The target is a DUF2188 domain-containing protein from Brevundimonas sp.

Target sequence: MITSGRHVISGLRGGWRVRMTGAHKATRVFPTREEAIAFARAETRREGGDLFIHNDDGTVDDVRTYERRVG

Starting nanobody, numbered sequentially: QVQLVESGGGLVQAGGSLRLSCAVSGRTSSINLMGWFRQAPGKEREFVATILLRFGILLYADSVKGRFTISRDTAKNMVFLQMNSLKIEDTALYYCAVSVQKFLSGSRDPEEYDYWGQGTQVTVSS

The predicted pose of the binder on its target:
Amino acid sequence: MITSGRHVISGLRGGWRVRMTGAHKATRVFPTREEAIAFARAETRREGGDLFIHNDDGTVDDVRTYERRVG
Amino acid sequence: QVQLVESGGGLVQAGGSLRLSCAVSGRTSSINLMGWFRQAPGKEREFVATILLRFGILLYADSVKGRFTISRDTAKNMVFLQMNSLKIEDTALYYCAVSVQKFLSGSRDPEEYDYWGQGTQVTVSS
């Protein structure tokens, strides 16, 4: 199946948002980038898919990809 | 098996430009990252730039953003690094590297890259 993805993006006032593919509004907001990444990584690792980590300026910093574990 | 041959290094004056090339051959269909790293004497190998082929995304180290451009010629299986506004601190042995891993845990991490060239020296003089 086509994997879903998540984006870790900065907010206007310095928070960090996790936004899922297909849900164009942020679902979770964190005080730090590291917390947003940790949350998004755990969810993406569990479900499989792509994780897009963004810089403050909105450009992509890195992409991590995960296979969903079966079982 | 994938083989990589870098070329285009040399001596250049600060402020100058060089273009590095990397010819990629062998079993290339599984390649997911094509990138450049560099190593100065006494330092660890450092990320410079990479192409995430599945996504068409280009990533750069902060120290080279705006000065270096990575590109590829898909038909010829080549990857290039255009280096402009060179600084003395850009002096290093530059390596081309590729990853054939299906899943990525960090495209800036040299451990993600499975095949490496022997490197081409870039020396920037004042």

All structures and binding effects here are computed; none was measured at the bench.

## Variant 1: F55N, L59Y, F103Y

In the starting binder, our reference, CDR2 residue Phe55 lies against target Asp50, Phe52, Val63 and Thr65, and Leu59 against target Val60 and Asp61. Phe103 in CDR3 covers target Thr65, Tyr66 and Glu67. In this model, the three edits appear to leave the binder far worse at binding. No reliable pose emerges, and the blame cannot be divided.

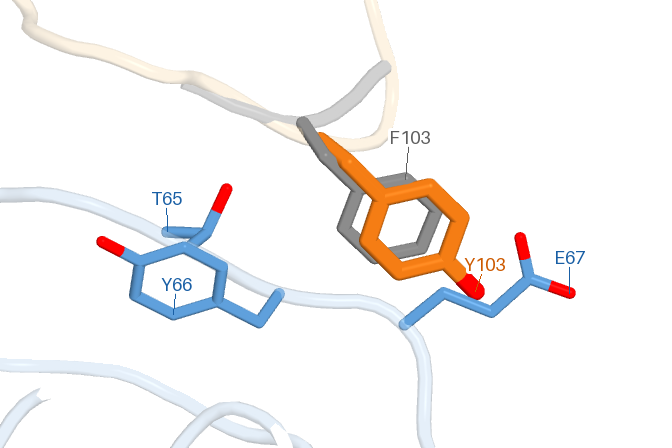
F103Y beside target Thr65, Tyr66 and Glu67, with the old side chain gray, the new one orange and the target blue. Dashes in these pictures mark polar contacts in a single prediction; the text goes by what most predictions agree on, which may be fewer bonds.

## Variant 2: R108G

The binder's Arg108, in CDR3, forms a salt bridge with target Asp61 and hydrogen-bonds to its backbone. With R108G, the predicted interaction is severely undermined. The binder finds no convincing placement. Glycine can replace neither bond and may also loosen the loop.

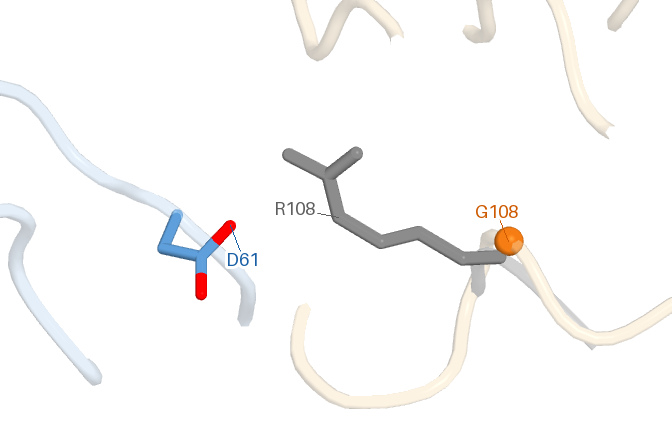
R108G near target Asp61, overlaid on the reference pose.

## Variant 3: F55N

This edit stands alone, removing the binder ring that meets target Asp50, Phe52, Val63 and Thr65. The variant is predicted to underperform the reference. Asn55 only grazes target Asp50 and Phe52, and binder Leu104 loses a hydrogen bond to target Thr65. New bonds from binder Lys65 to target Asp57 and binder Ser107 to target Val63 do not compensate. A small amide probably cannot cover this partly hydrophobic patch.

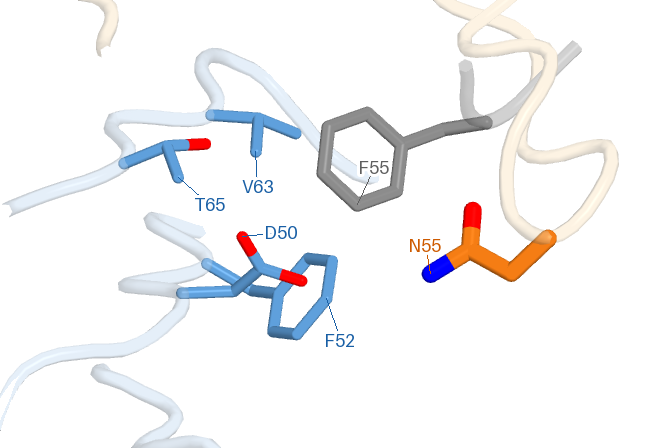
F55N with target Asp50, Phe52, Val63 and Thr65.

## Variant 4: L52G, F103W, R108Y

The binder's Leu52, in CDR2, rests on target Val63, while Phe103 covers target Thr65 to Glu67 and Arg108 holds target Asp61. My short summary of the prediction would be "much worse". The pose is unresolved. Losing the salt bridge might suffice, but the other edits could contribute.

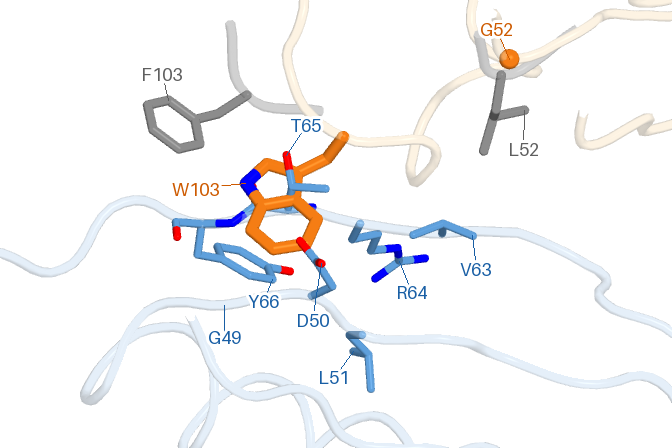
F103W and L52G overlaid on the reference pose, near target Asp50 and Val63 to Tyr66.

## Variant 5: L59I, L104V, S105G

Binder Leu59 touches target Val60 and Asp61. In CDR3, Leu104 hydrogen-bonds through its backbone to target Thr65, and Ser105 just brushes target Arg64. What these edits do to predicted binding is reduce it. Modest as they look, they leave no trustworthy pose from which to read a cause.

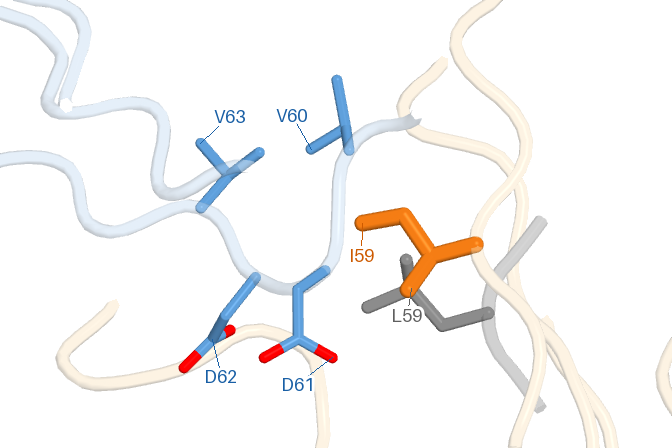
L59I beside target Val60 to Val63.

## Variant 6: R54N

The binder's Arg54, in CDR2, makes a salt bridge with target Asp50. After R54N, the binder is expected to bind about as before, and the reference stays. Asn54 has no lasting contact, while binder Leu104 now leans on target Thr65. The bridge seems dispensable, perhaps because water solvates these charges nearly as well as they satisfy each other.

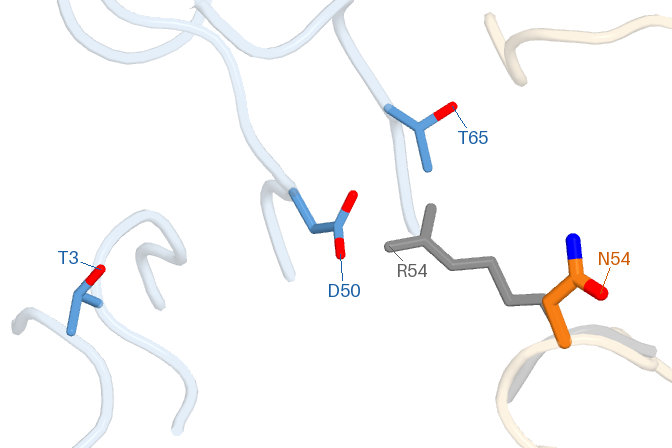
R54N with target Thr3, Asp50 and Thr65.

## Variant 7: R54Y, F103N, R108F

These edits replace the binder's arginines facing target Asp50 and Asp61, and its ring over target Thr65 to Glu67. In the model, they leave the binder far worse at binding. No dependable complex forms. Arg108 is a suspect again, though not isolated here.

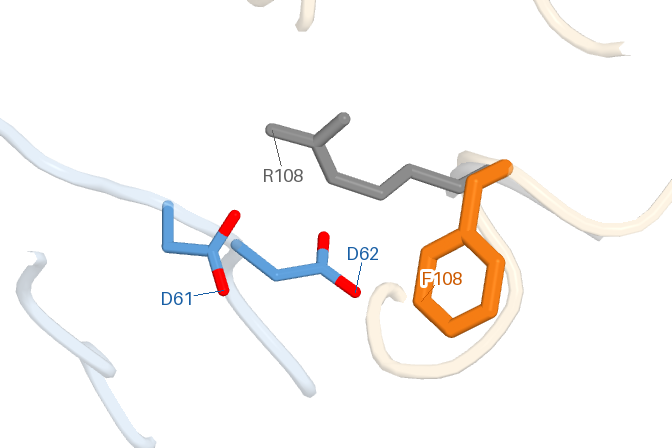
R108F near target Asp61 and Asp62, overlaid on the reference pose.

## Variant 8: F103Y, S107A

Binder Phe103 lies along target Thr65 to Glu67, and Ser107 in CDR3 hydrogen-bonds to target Asp62 through both side chain and backbone. With these edits, the modelled interaction is undermined. Tyr103 keeps the ring's contacts, but Ala107 retains only the backbone bond, and the binder's Phe55 and Leu104 each lose some hold on target Thr65. The missing serine hydroxyl is a plausible but unproven cause.

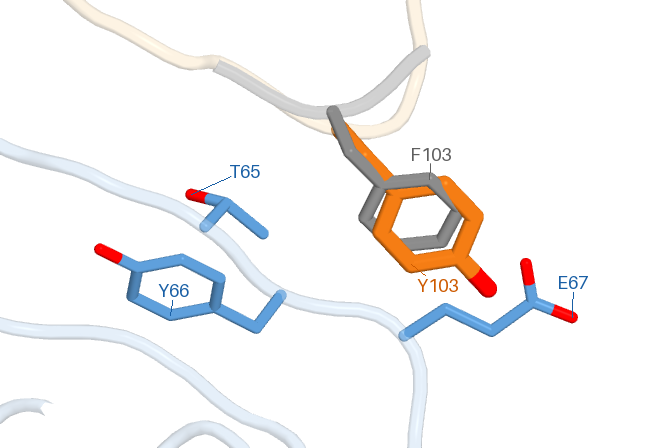
F103Y against target Thr65, Tyr66 and Glu67.

## Variant 9: L59R

Binder Leu59 sits against target Val60 and Asp61. Its arginine variant is predicted to underperform the reference badly. There is no credible pose. Despite the nearby aspartate, a long, charged side chain probably suits the valine surface poorly and may crowd binder Arg108.

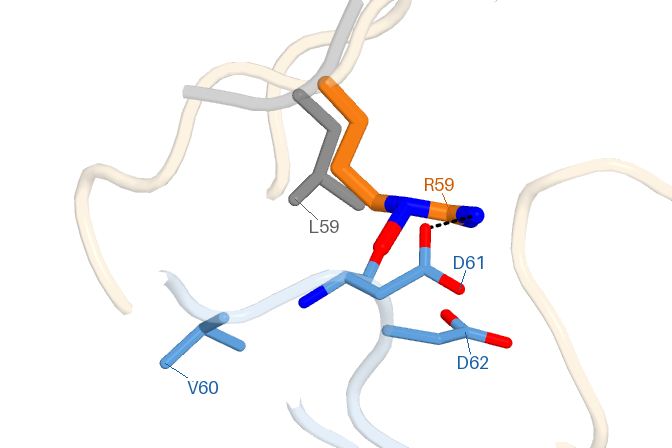
L59R beside target Val60, Asp61 and Asp62.

## Variant 10: R108V

Valine replaces the binder arginine that grips target Asp61. In a word, the prediction is "worse". Val108 merely skims target Asp61 and Asp62, and a new bond from binder Ser107 to the backbone of target Val63 does not make up the loss. As with glycine, the missing charge and reach are the likely explanation.

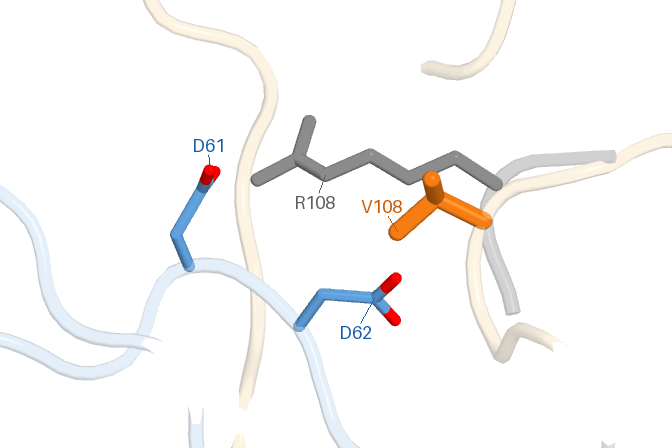
R108V near target Asp61 and Asp62.

## Variant 11: L52I

Binder Leu52, which contacts target Val63, becomes its isomer. What this does to computed binding is essentially nothing, so the reference stands. Ile52 keeps the contact, suggesting that either aliphatic shape serves. Binder Ser105 gains a backbone hydrogen bond to target Arg64, while the binder's Phe55 and Leu104 each give up a contact with target Thr65.

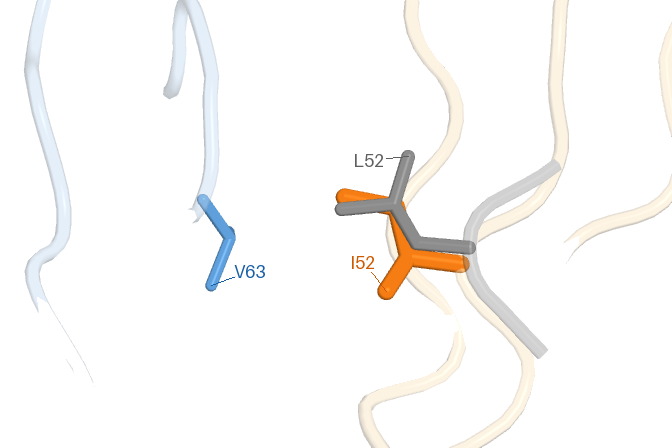
L52I against target Val63.

## Variant 12: F55L, F103P, S105R

The binder's Phe55 covers the patch around target Phe52, Phe103 covers target Thr65 to Glu67, and Ser105 lies close to target Arg64. After these edits, the binder is expected to bind far more loosely. Its placement is uncertain. The lost rings, a proline-constrained loop or a positive charge near target Arg64 could each be responsible.

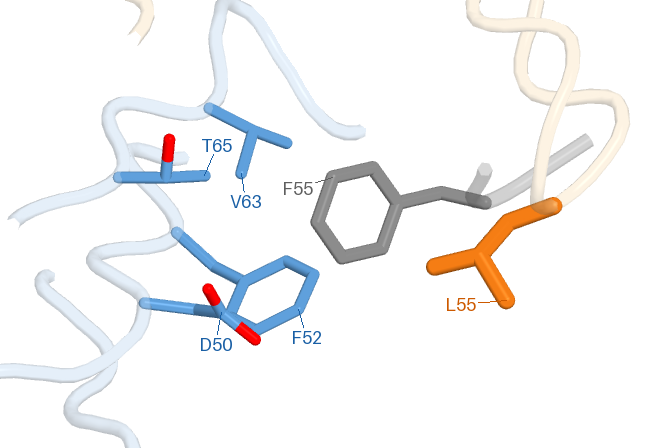
F55L overlaid on the reference pose, with target Asp50, Phe52, Val63 and Thr65.

## Variant 13: L59F, L104Y

Binder Leu59 meets target Val60 and Asp61, and the backbone of binder Leu104 bonds to target Thr65. In this model, the two rings appear to leave the binder worse at binding. Phe59 extends to target Asp62 and Val63, and Tyr104 lies on target Arg64 and Thr65 while keeping the backbone pairing. However, binder Phe55 loses target Val63 and Thr65, so the added bulk may displace existing packing.

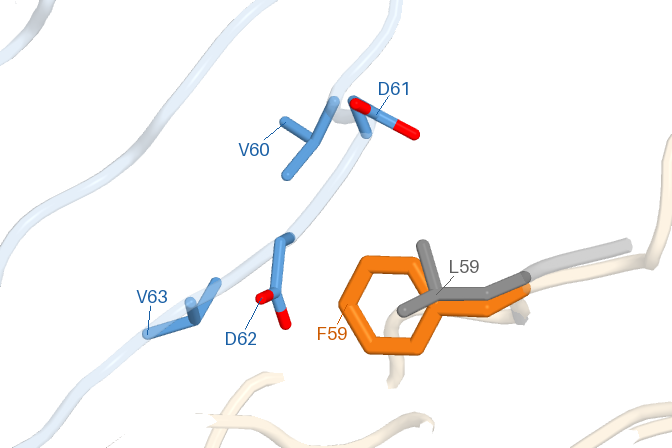
L59F along target Val60 to Val63.

## Variant 14: F103H

Histidine replaces the binder's phenyl ring over target Thr65, Tyr66 and Glu67. Due to this edit, the predicted interaction is weakened. His103 makes only glancing contact there, although binder Ser105 gains a backbone bond to target Arg64. The smaller, more polar ring probably covers this stretch less well.

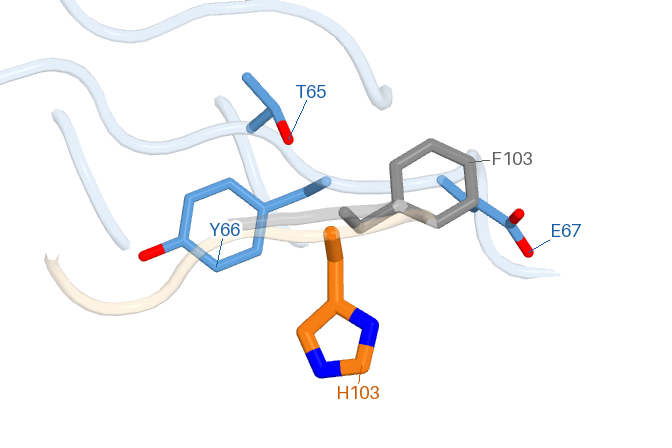
F103H with target Thr65, Tyr66 and Glu67.

## Variant 15: S105D

Binder Ser105 makes only faint contact with target Arg64. Its aspartate variant is predicted to outperform the reference, and takes its place. Asp105 forms salt bridges with target Arg41, in a helix, and Arg64, and both hydrogen-bonds to and rests against target Tyr66. A carboxylate evidently suits this basic corner, apparently outweighing the contacts that the binder's Phe55 and Leu104 lose with target Thr65.

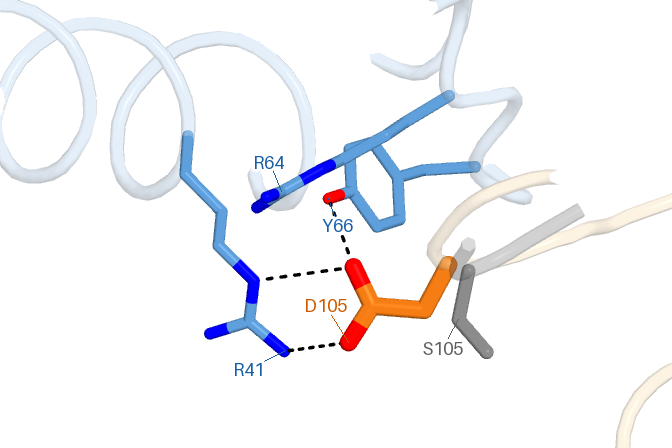
S105D among target Arg41, Arg64 and Tyr66.

## Variant 16: L52V, F103Y, G106S

In the S105D reference, binder Leu52 touches target Val63, Phe103 covers target Thr65 to Glu67, and Gly106 in CDR3 skirts target Asp62 to Arg64. My word for this prediction would be "better", and all three edits carry forward.

Val52 and Tyr103 preserve their predecessors' contacts. Ser106 hydrogen-bonds to target Asp62 as binder Ser107 loses its side-chain bond there, and binder Ile57 settles against target Phe52. Binder Asp105 trades its salt bridge with target Arg64 for a backbone bond, and the binder's framework Asp62 comes close to the like-charged target Asp61. The net fit may be snugger, but no single edit can take the credit.

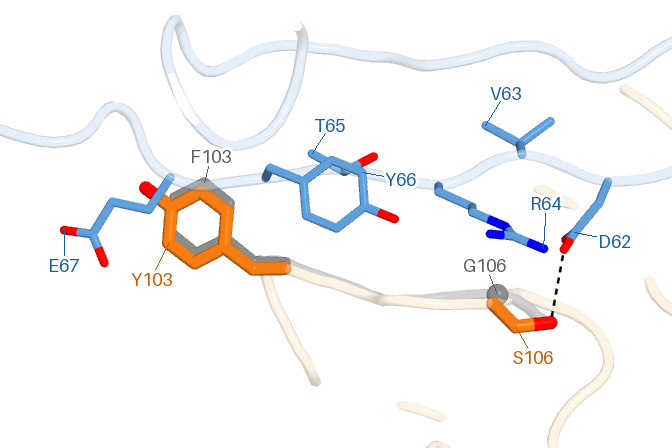
F103Y and G106S along target Asp62 to Glu67.

## Variant 17: Q101R, L104V

Binder Gln101, in CDR3, has no persistent target contact, and Leu104 pairs backbone to backbone with target Thr65. What these edits do to predicted binding is improve it, and both are kept. Arg101 still makes no stable contact, and Val104 keeps the same pairing, so the contacts do not explain the gain. Valine's preference for strand geometry or the added positive charge might help.

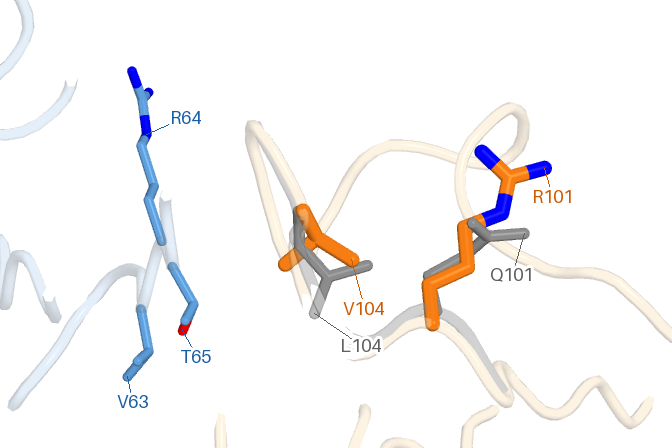
L104V and Q101R near target Val63, Arg64 and Thr65.

## What this target wants

Variant 17 is the best overall, carrying L52V, Q101R, F103Y, L104V, S105D and G106S. It is predicted to bind far better than the starting nanobody, with a confidently modelled interface.

Final sequence: QVQLVESGGGLVQAGGSLRLSCAVSGRTSSINLMGWFRQAPGKEREFVATIVLRFGILLYADSVKGRFTISRDTAKNMVFLQMNSLKIEDTALYYCAVSVRKYVDSSRDPEEYDYWGQGTQVTVSS

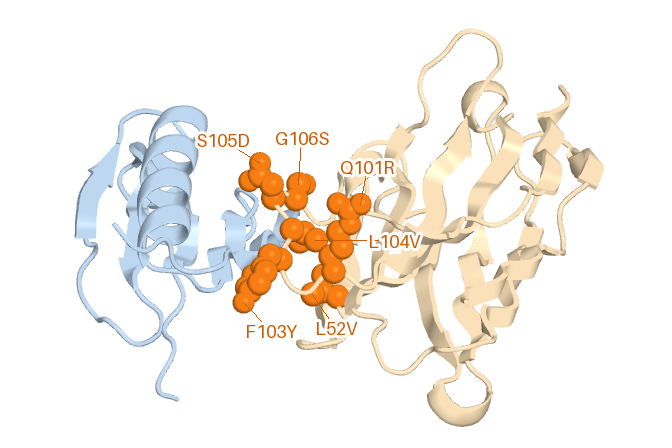
The final complex, with the target pale blue, the binder pale orange and side chains that differ from the start as orange spheres.

The predictions favor a binder whose CDR3 runs along the target strand from Asp61 to Tyr66, with backbone bonds from binder positions 104, 105 and 107. Two charges have support from single edits: arginine at binder 108 for target Asp61, and aspartate at binder 105 for the corner around target Arg41, Arg64 and Tyr66. A serine hydroxyl at binder 106 or 107 seems useful for target Asp62, though that evidence comes from combined edits.

For packing, they favor phenylalanine at binder 55 over target Phe52 and Val63, and phenylalanine or tyrosine at binder 103 over target Thr65 to Glu67. Binder 52 accepts leucine, isoleucine or valine against target Val63, while Ile57 and Leu59 cover target Val60. The salt bridge from binder Arg54 appears optional.

The predictions argue against removing the binder's Arg108, putting smaller polar residues at 55 or 103, placing arginine at 59, or adding rings at 59 and 104 together.